# Reading a Helix-and-Loop Site: A Nanobody against UPF0102 Protein A3B32_00620

## The target and its site

The target is UPF0102 protein A3B32_00620 from Candidatus Uhrbacteria; the sequence shown may be a single domain of it. The binder is a nanobody of 126 residues. Both are numbered sequentially along the chains shown, not by an antibody scheme.

Target sequence: MMTIGQRGERIAARYLMQQGYRVLVRGWHGGGCEIDLIALDGDEVVFVEVKTRRNIAMGFPEQAVGTAKLRHIERGAQAWLLAHDPKTRWRVDVVSILYRDGTPHLTHFRGIGYA

Starting binder sequence: QVQLQESGGGLVMTGGSLRLSCAVSGRTSDIRAMAWFRQAPGKEREFVSGMTWSGYVTYSADSVKDRFTISRDKTKNTVYLQMNSLKPEDTAVYYCAAADNFGVLAGLTASNVNYWGQGTQVTVSS

This is the structural model for those sequences.
Amino acid sequence: MMTIGQRGERIAARYLMQQGYRVLVRGWHGGGCEIDLIALDGDEVVFVEVKTRRNIAMGFPEQAVGTAKLRHIERGAQAWLLAHDPKTRWRVDVVSILYRDGTPHLTHFRGIGYA
Amino acid sequence: QVQLQESGGGLVMTGGSLRLSCAVSGRTSDIRAMAWFRQAPGKEREFVSGMTWSGYVTYSADSVKDRFTISRDKTKNTVYLQMNSLKPEDTAVYYCAAADNFGVLAGLTASNVNYWGQGTQVTVSS
Repeated sequence: MMTIGQRGERIAARYLMQQGYRVLVRGWHGGGCEIDLIALDGDEVVFVEVKTRRNIAMGFPEQAVGTAKLRHIERGAQAWLLAHDPKTRWRVDVVSILYRDGTPHLTHFRGIGYA
Repeated sequence: QVQLQESGGGLVMTGGSLRLSCAVSGRTSDIRAMAWFRQAPGKEREFVSGMTWSGYVTYSADSVKDRFTISRDKTKNTVYLQMNSLKPEDTAVYYCAAADNFGVLAGLTASNVNYWGQGTQVTVSS
């Protein structure tokens, strides 16, 4: 049985593929870090945090992914890049999935922490 | 079109401290990493310390990692290098650097830097 988080990650991966990304890794663990998805957007490696919510009472500010989590993801990105392609351009994205009446609604936030 | 201006260099005794500043202006949305490099007479420009533009991750060369700290003040668009326990071998011109395309901080070299400052002299006397 898939958890709600695992379902969210599946939805995010399908979305990214539909947008032309190539998904490289799902559920990466390394260097003491966890990254939900790693994908290619052309020549750029994208480290993706997937957030799944059931409650529509809150908006989608970038504060929904706190500074501690973003720091953790960037550390994981550095570890992954060092092991795979140390010179490749990269970014961090967030994919937020909100269930409304059982239907997932997806918002893609590109380049969190650099804008 | 990023401009970098260093300040804070000077003469200091062995064991002393200095803080270098780098004022960052222009299209900062192009910046992905900031770094300090240094160049001693007759040597190539070498990496000292670097930081993702977010400030969340830093990396310093082994020779300075326990003594130098890179940081930034987002309100002033200023990057700092705090240098403690200075040694004569730290004597060099220090350059602020910005990169708009990089992978890991540990892999930054002079060849991947897109923007350089003018440099500031640090001299450490015995």

No binding was measured here: every structure and every outcome below is a computed prediction.

The site combines a helical face, running from Thr67 through Leu70, Arg71, Glu74, Arg75 and Gln78 to Leu81 and Leu82, with the loop residues Pro86 to Arg89, the strand residue Trp90, and Tyr114 near the end of the chain. It is therefore mixed in character: greasy patches lie among charged side chains.

In the starting model, the binder's CDR2 covered the helix. Tyr56 lay against Thr67, Leu70, Arg71 and Glu74, Val57 touched Glu74 and Arg75, and Thr52 and Ser54 hydrogen-bonded to Glu74. CDR3 supplied Phe102 against Trp90 and Val104 against Gln78, Leu81, Leu82 and Pro86, while the backbones of Gly103 and Leu105 bonded to Gln78. From CDR1, Arg32 formed a salt bridge with Glu44 but also sat close to Arg89, which carries the same charge.

Each round below tested one or two substitutions on the best design so far, called the reference.

## 1. p.Tyr56Ile/p.Val104Phe

Carrying p.Tyr56Ile/p.Val104Phe, the binder was predicted to bind much worse than the reference, which stayed as it was. Tyr56 had covered four helix residues, and Val104 had rested on Gln78, Leu81, Leu82 and Pro86 while sharing a backbone-to-backbone hydrogen bond with Pro86. The model could not settle on an arrangement for the variant, so its new contacts cannot be read. Nor can the loss be assigned to either substitution.

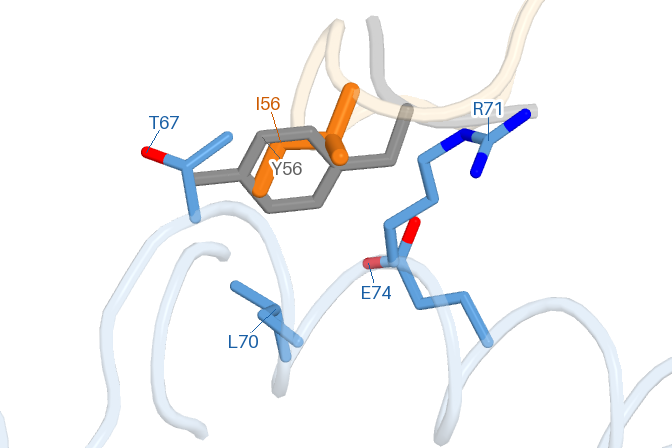
The p.Tyr56Ile substitution beside target residues Thr67, Leu70, Arg71 and Glu74, with the old side chain in gray, the new one in orange and the target in blue. Each close-up shows one of several predicted models, with close polar atoms joined by dashes; the text goes by what most predictions agree on, which may be fewer bonds.

## 2. p.Tyr56Leu

The way I see it, p.Tyr56Leu was a predicted gain for binding, and it became the new reference. Leu56 still lay against the target's Thr67, Leu70 and Arg71, but gave up the contact with Glu74. The gain presumably reflects a smaller, wholly nonpolar side chain sitting more comfortably on this part of the helix than the bulky tyrosine ring with its hydroxyl.

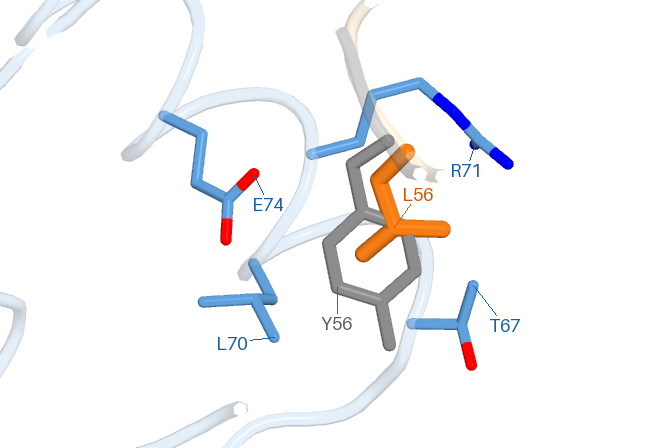
The p.Tyr56Leu substitution beside target residues Thr67, Leu70, Arg71 and Glu74.

## 3. p.Phe102Leu/p.Leu105Ser

From what the model said, p.Phe102Leu/p.Leu105Ser likely diminished binding by a large margin, and the reference was kept. Phe102 had lain against the target's Trp90; Leu102 touched both Gln78 and Trp90. At position 105, the backbone bond to Gln78 gave way to only a marginal contact from serine. The backbone bonds from Gly103 to Gln78 and Trp90, and from Asp100 to Arg89, also disappeared. New contacts from Arg32 to Trp90, Thr52 to Glu74 and Asn101 to Lys87 did not compensate. Losing an aromatic ring beside a tryptophan may have hurt, but the pair leaves the blame undivided.

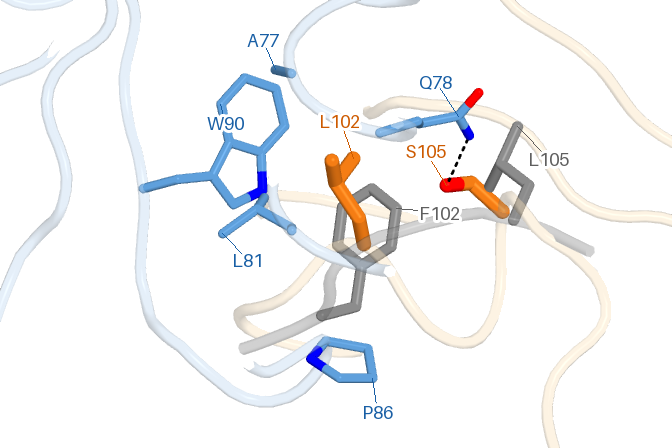
The p.Phe102Leu/p.Leu105Ser pair near target residues Ala77, Gln78, Leu81, Pro86 and Trp90, with the old binder laid onto the new pose.

## 4. p.Leu56Asn

Carrying p.Leu56Asn, the binder was predicted to bind worse than the reference, which did not change. Leu56 had touched Thr67, Leu70 and Arg71; Asn56 kept only Arg71. The backbone bond from the binder's Asp100 to Arg89 was lost as well. A likely reason is polarity: asparagine is a poor replacement for leucine next to a greasy residue such as Leu70.

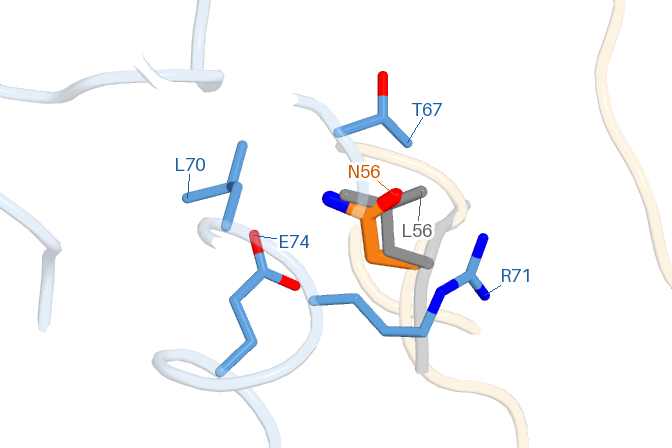
The p.Leu56Asn substitution beside target residues Thr67, Leu70, Arg71 and Glu74.

## 5. p.Leu56Gly

The way I see it, p.Leu56Gly was a predicted non-event for binding, and the reference stood. Glycine has no side chain to offer, and it made only slight contact with the target's Arg71, Glu74 and Arg75. Its neighbors shifted: Thr52 now lay against Glu74, and Ser54 touched Leu70 and made a backbone hydrogen bond to Arg71. Against that, Arg32 lost its salt bridge with Glu44 along with its uneasy closeness to Arg89, and Asp100 lost its backbone bond to Arg89. These gains and losses may have roughly cancelled, though the contacts alone do not prove it.

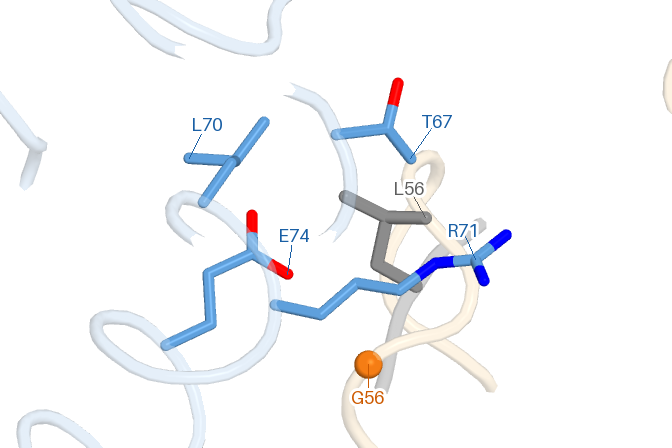
The p.Leu56Gly substitution beside target residues Thr67, Leu70, Arg71 and Glu74.

## 6. p.Phe102Trp

From what the model said, p.Phe102Trp likely diminished binding, so the reference was retained. Phe102 had rested on the target's Trp90, whereas Trp102 moved to Pro86 and Lys87. Around it, Val104 lost its contact with Gln78 and its backbone bond with Pro86, and Arg32 lost Tyr114. Leu56 gained a backbone bond to Arg71. The aromatic character was preserved, so the larger size of tryptophan is the likelier problem, perhaps by disturbing its neighbors.

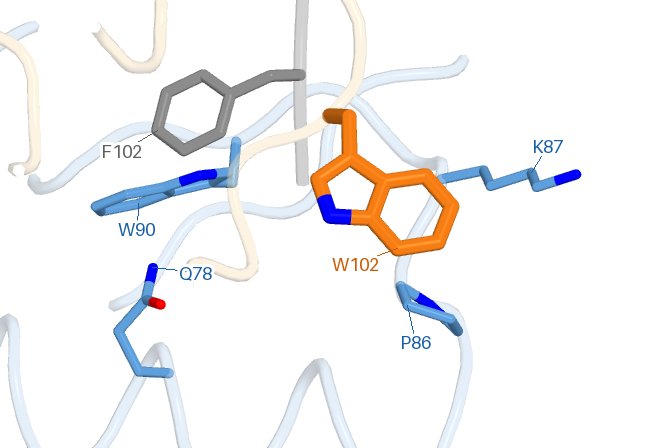
The p.Phe102Trp substitution near target residues Gln78, Pro86, Lys87 and Trp90.

## 7. p.Arg32Ser/p.Gly103Leu

Carrying p.Arg32Ser/p.Gly103Leu, the binder was predicted to bind much worse than the reference, which remained in place. Arg32 had paired with the target's Glu44 and touched Tyr114, with Arg89 close by; Gly103 had used its backbone to bond with Gln78 and Trp90. No dependable arrangement emerged for the variant, so its contacts cannot be compared. Leucine adds bulk where glycine had none, which may have interfered, but the arginine was lost at the same time.

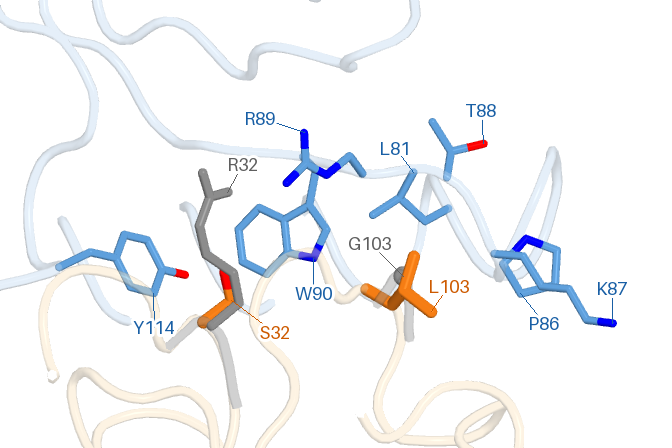
The p.Arg32Ser/p.Gly103Leu pair near target residues Leu81, Pro86, Lys87, Thr88, Arg89, Trp90 and Tyr114.

## 8. p.Val104Lys

The way I see it, p.Val104Lys was a predicted loss for binding, and the reference was unchanged. Lys104 still touched the target's Leu81 and Leu82 and gained a salt bridge with Asp85. It gave up Gln78, Pro86 and the backbone bond with Pro86. Elsewhere, Phe102 lost Trp90 while Thr52 gained Gln78. The new ion pair apparently did not repay the cost of placing a charged side chain beside two leucines.

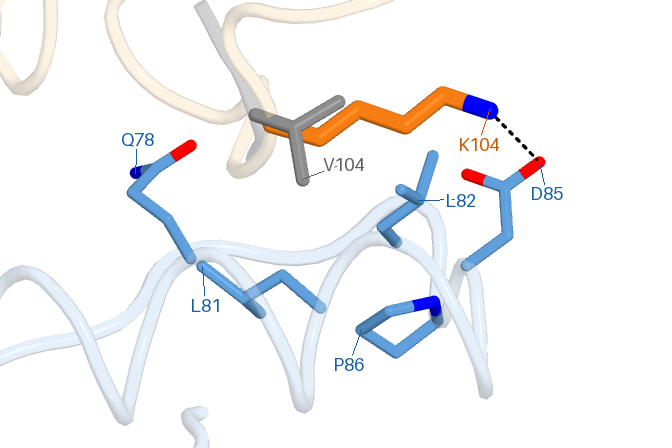
The p.Val104Lys substitution near target residues Gln78, Leu81, Leu82, Asp85 and Pro86.

## 9. p.Leu56Phe/p.Phe102Leu

From what the model said, p.Leu56Phe/p.Phe102Leu likely diminished binding severely, and the reference was kept. Phe56 touched Thr67, Leu70, Arg71 and Glu74, one target residue more than Leu56 had. Leu102 no longer lay against Trp90 and met it only through a backbone hydrogen bond, while Val104 lost Gln78. The wider contact at position 56 clearly did not rescue the design. The missing ring at 102 is a plausible cause, though the pair does not isolate it.

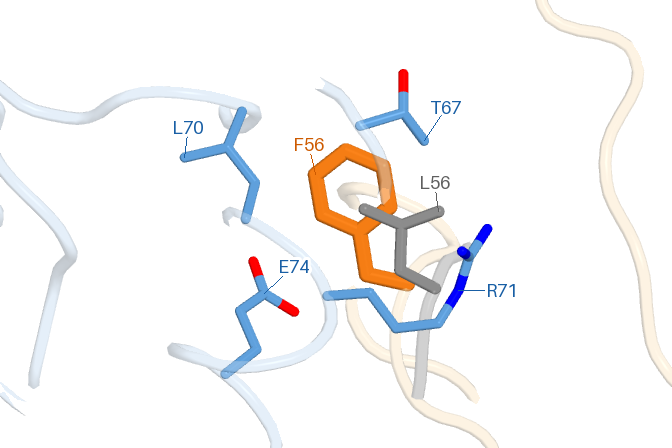
The p.Leu56Phe substitution beside target residues Thr67, Leu70, Arg71 and Glu74.

## 10. p.Asp30Ser/p.Arg32Gln

Carrying p.Asp30Ser/p.Arg32Gln, the binder was predicted to bind better than the reference, and it took over that role. Asp30 had made no steady contact; Ser30 formed a backbone hydrogen bond to the target's Arg89. Arg32 had paired with Glu44 and touched Tyr114. Gln32 instead lay against Arg89, and its side chain hydrogen-bonded to the backbone of Trp90.

Other contacts shifted too. Leu56 lost Thr67 but gained a backbone bond to Arg71, Phe102 moved from Trp90 to Lys87, and Val104 lost Gln78. Removing a positive charge from beside Arg89 may have helped, but the two substitutions share the credit.

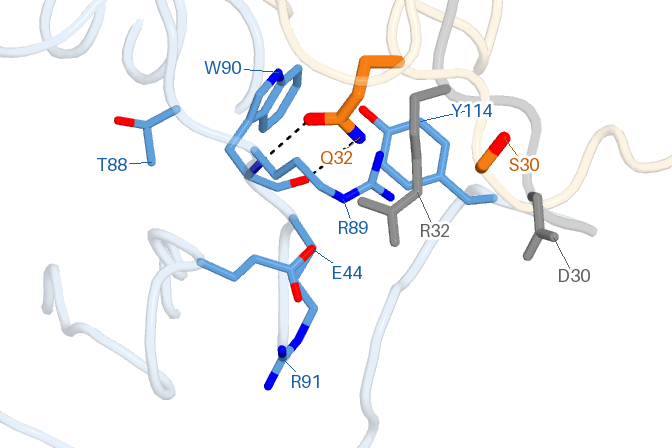
The p.Asp30Ser/p.Arg32Gln pair near target residues Glu44, Thr88, Arg89, Trp90, Arg91 and Tyr114.

## 11. p.Val57Ser/p.Phe102Leu

The way I see it, p.Val57Ser/p.Phe102Leu was a large predicted loss for binding, and the reference stayed. Val57 had lain against the target's Glu74 and Arg75; Ser57 hydrogen-bonded to Glu74 instead. Phe102 had covered Pro86 and Lys87, but Leu102 made only faint contact with Lys87, Thr88 and Trp90. Val104 regained its backbone bond with Pro86. Leucine's smaller, non-aromatic side chain may have covered the loop poorly, although the change at 57 could also have contributed.

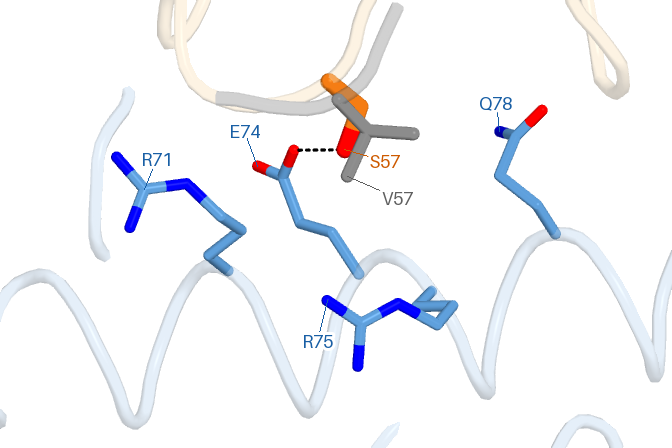
The p.Val57Ser substitution near target residues Arg71, Glu74, Arg75 and Gln78.

## 12. p.Leu56Lys/p.Val104Ile

From what the model said, p.Leu56Lys/p.Val104Ile likely diminished binding by a wide margin, leaving the reference in place. Leu56 had touched Leu70 and Arg71 and made a backbone bond to Arg71, while Val104 had rested on Leu81, Leu82 and Pro86. The variant's arrangement was too uncertain to read. Lysine would bring a positive charge towards Arg71, a possible source of repulsion, but this pair alone cannot confirm it.

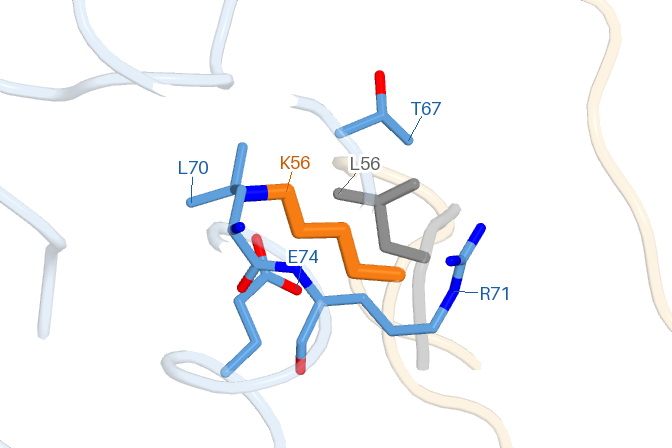
The p.Leu56Lys substitution near target residues Thr67, Leu70, Arg71 and Glu74, with the variant laid onto the earlier design's pose.

## 13. p.Ser54Lys

Carrying p.Ser54Lys, the binder was predicted to bind much worse than the reference, which was not replaced. Ser54 had hydrogen-bonded to the target's Glu74; Lys54 lay against Gly113 instead. Leu56 gained Tyr114, the binder's Lys74 gained Ala115, and Val104 recovered its backbone bond with Pro86. Ser30 lost its backbone bond to Arg89, and Phe102 lost Lys87. The long lysine probably could not stand in for a small hydroxyl side chain, even with an acidic residue nearby.

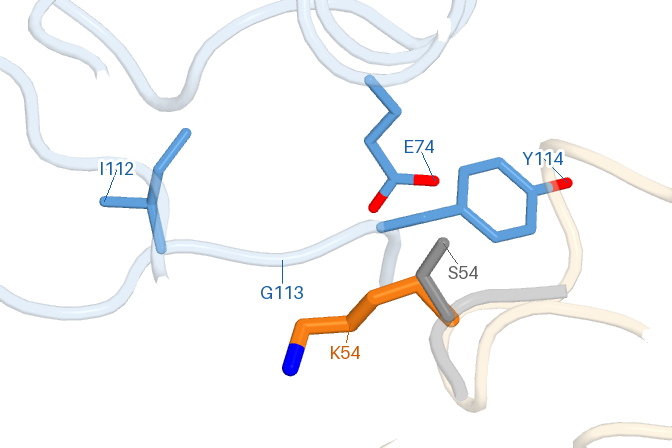
The p.Ser54Lys substitution near target residues Glu74, Ile112, Gly113 and Tyr114.

## 14. p.Gln32Lys/p.Val104Ile

The way I see it, p.Gln32Lys/p.Val104Ile was a heavy predicted loss for binding, and the reference held. Gln32 had touched Arg89 and bonded to the backbone of Trp90. Lys32 formed a salt bridge with the target's Glu44 and lay against Tyr114. Ile104 covered Gln78, Leu81, Leu82 and Pro86 and made the backbone bond with Pro86. Yet the backbone bonds from Ser30 and Asp100 to Arg89, and from Leu56 to Arg71, were gone. A positive charge at 32 may suit this arginine-bearing region poorly, despite the new ion pair.

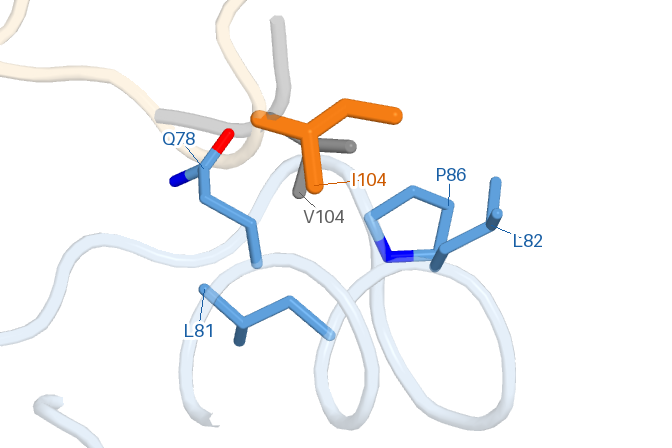
The p.Val104Ile substitution near target residues Gln78, Leu81, Leu82 and Pro86.

## 15. p.Gln32Arg/p.Leu56Phe

From what the model said, p.Gln32Arg/p.Leu56Phe likely diminished binding greatly, and the reference did not move. Arg32 regained the salt bridge with the target's Glu44 and touched Arg89 and Tyr114, but again placed like charge near Arg89. Phe56 spread over Thr67, Leu70, Arg71 and Glu74. Val104 regained its backbone bond with Pro86, whereas Ser30 lost its bond to Arg89 and Phe102 lost Lys87. The renewed charge clash is one candidate cause; the aromatic ring at 56 is another.

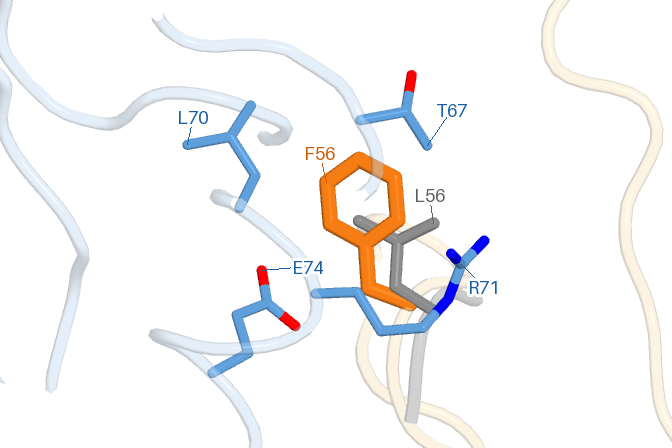
The p.Leu56Phe substitution beside target residues Thr67, Leu70, Arg71 and Glu74.

## 16. p.Asp100Ala/p.Leu105Ile

Carrying p.Asp100Ala/p.Leu105Ile, the binder was predicted to bind about like the reference, which was retained. Ala100 kept the backbone hydrogen bond to the target's Arg89, and Ile105 kept the one to Gln78, though it lost leucine's side-chain contact there. Thr52 picked up Gln78. The result fits the fact that both hydrogen bonds come from the binder's backbone, which these substitutions left intact.

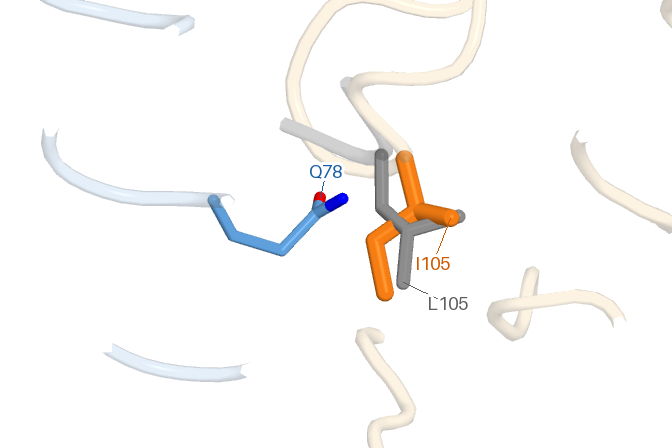
The p.Leu105Ile substitution near target residue Gln78.

## 17. p.Leu56Val/p.Leu105Gly

The way I see it, p.Leu56Val/p.Leu105Gly was a large predicted loss for binding, and the reference carried on. Leu56 had touched Leu70 and Arg71, and Leu105 had met Gln78 through both backbone and side chain. The variant had no reliable arrangement to compare. Glycine removes a side chain and adds flexibility, which may have loosened CDR3, but valine's part remains unknown.

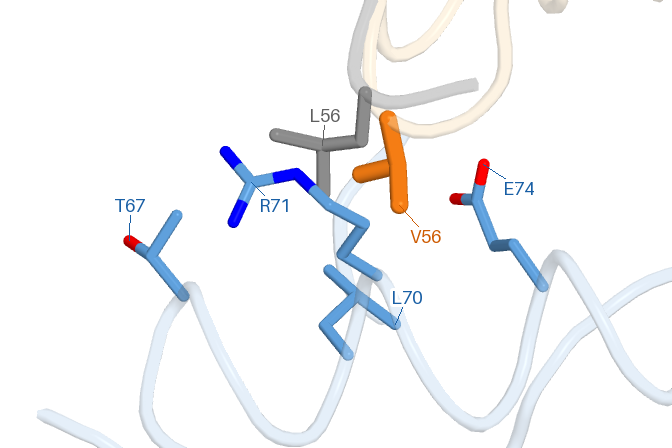
The p.Leu56Val substitution near target residues Thr67, Leu70, Arg71 and Glu74, with the variant laid onto the earlier design's pose.

## 18. p.Val104Ile

From what the model said, p.Val104Ile likely had no real effect on binding, and the reference stayed. Ile104 kept the target's Leu81 and Leu82 and exchanged Pro86 for Asp85. Ala106 gained Leu82, while Phe102 lost Lys87. Valine and isoleucine are similar nonpolar side chains, which probably explains the tie. The result also bears on rounds 12 and 14: since isoleucine alone was harmless, suspicion there falls on Lys56 and Lys32, unless the paired changes acted together.

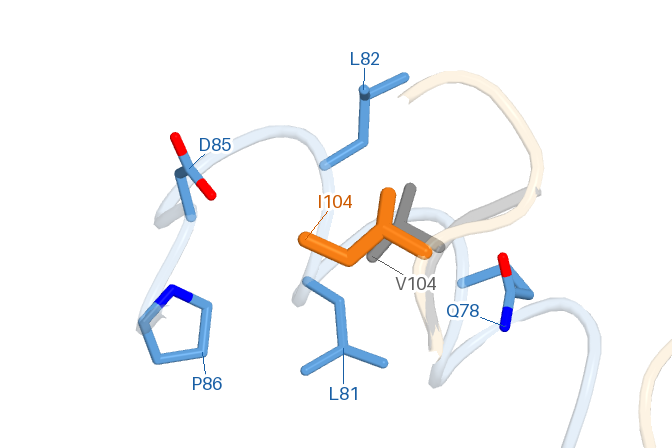
The p.Val104Ile substitution near target residues Gln78, Leu81, Leu82, Asp85 and Pro86.

## The best design

The best predicted binder was the starting design carrying p.Asp30Ser/p.Arg32Gln/p.Tyr56Leu. It was predicted to bind better than the start, with a confidently modelled interface.

Final binder sequence: QVQLQESGGGLVMTGGSLRLSCAVSGRTSSIQAMAWFRQAPGKEREFVSGMTWSGLVTYSADSVKDRFTISRDKTKNTVYLQMNSLKPEDTAVYYCAAADNFGVLAGLTASNVNYWGQGTQVTVSS

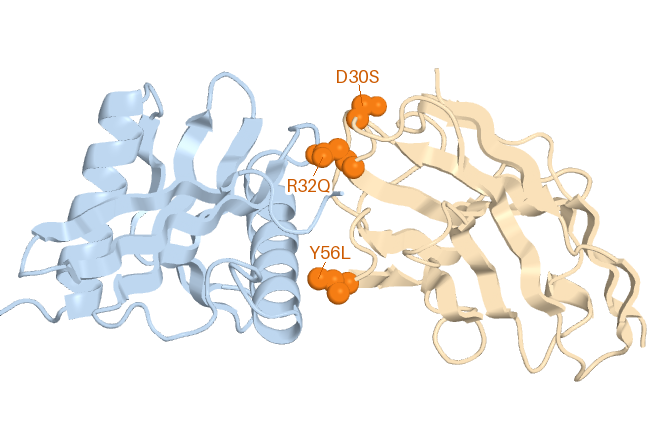
The whole final complex, with the target in pale blue, the binder in pale orange and the side chains that differ from the start as orange spheres.

## What this target wants from a binder

The predictions favor a modest, uncharged side chain at position 56, over Leu70 and Arg71. Leucine improved on tyrosine, and glycine equalled leucine, so filling the space mattered less than avoiding an unsuitable group. Asparagine was worse, and lysine is strongly suspect. Phenylalanine, isoleucine and valine failed only alongside other changes, so their own effects remain open.

Nearby, a small hydroxyl side chain at 54 is favored for its hydrogen bond to Glu74; lysine there was costly. Thr52 shares that bond, and Val57 touches Glu74 and Arg75, but Thr52 was never varied and Val57 never varied alone.

Facing Arg89 and Trp90, the predictions favor an uncharged polar glutamine at 32, together with serine at 30. Lysine and arginine at 32 both came with large losses, even with a salt bridge to Glu44, although each had a partner substitution.

In CDR3, phenylalanine is the favored residue at 102. Tryptophan was worse by itself, and leucine accompanied a large loss in all three of its pairings. Position 104 wants a nonpolar, branched side chain against Leu81 and Leu82: valine and isoleucine were equivalent, while lysine was worse. Gly103 and Leu105 hold Gln78 through their backbones. Isoleucine at 105 was tolerated alongside alanine at 100, whereas the larger changes at 103 and 105 failed in pairs that leave the cause unsettled.

Overall, the predictions favor nonpolar contacts on the leucines, small hydroxyl groups for Glu74 and preserved backbone bonds in CDR3. They advise against adding positive charge near the target's arginines, and against assuming that a new salt bridge or a wider contact will by itself improve binding.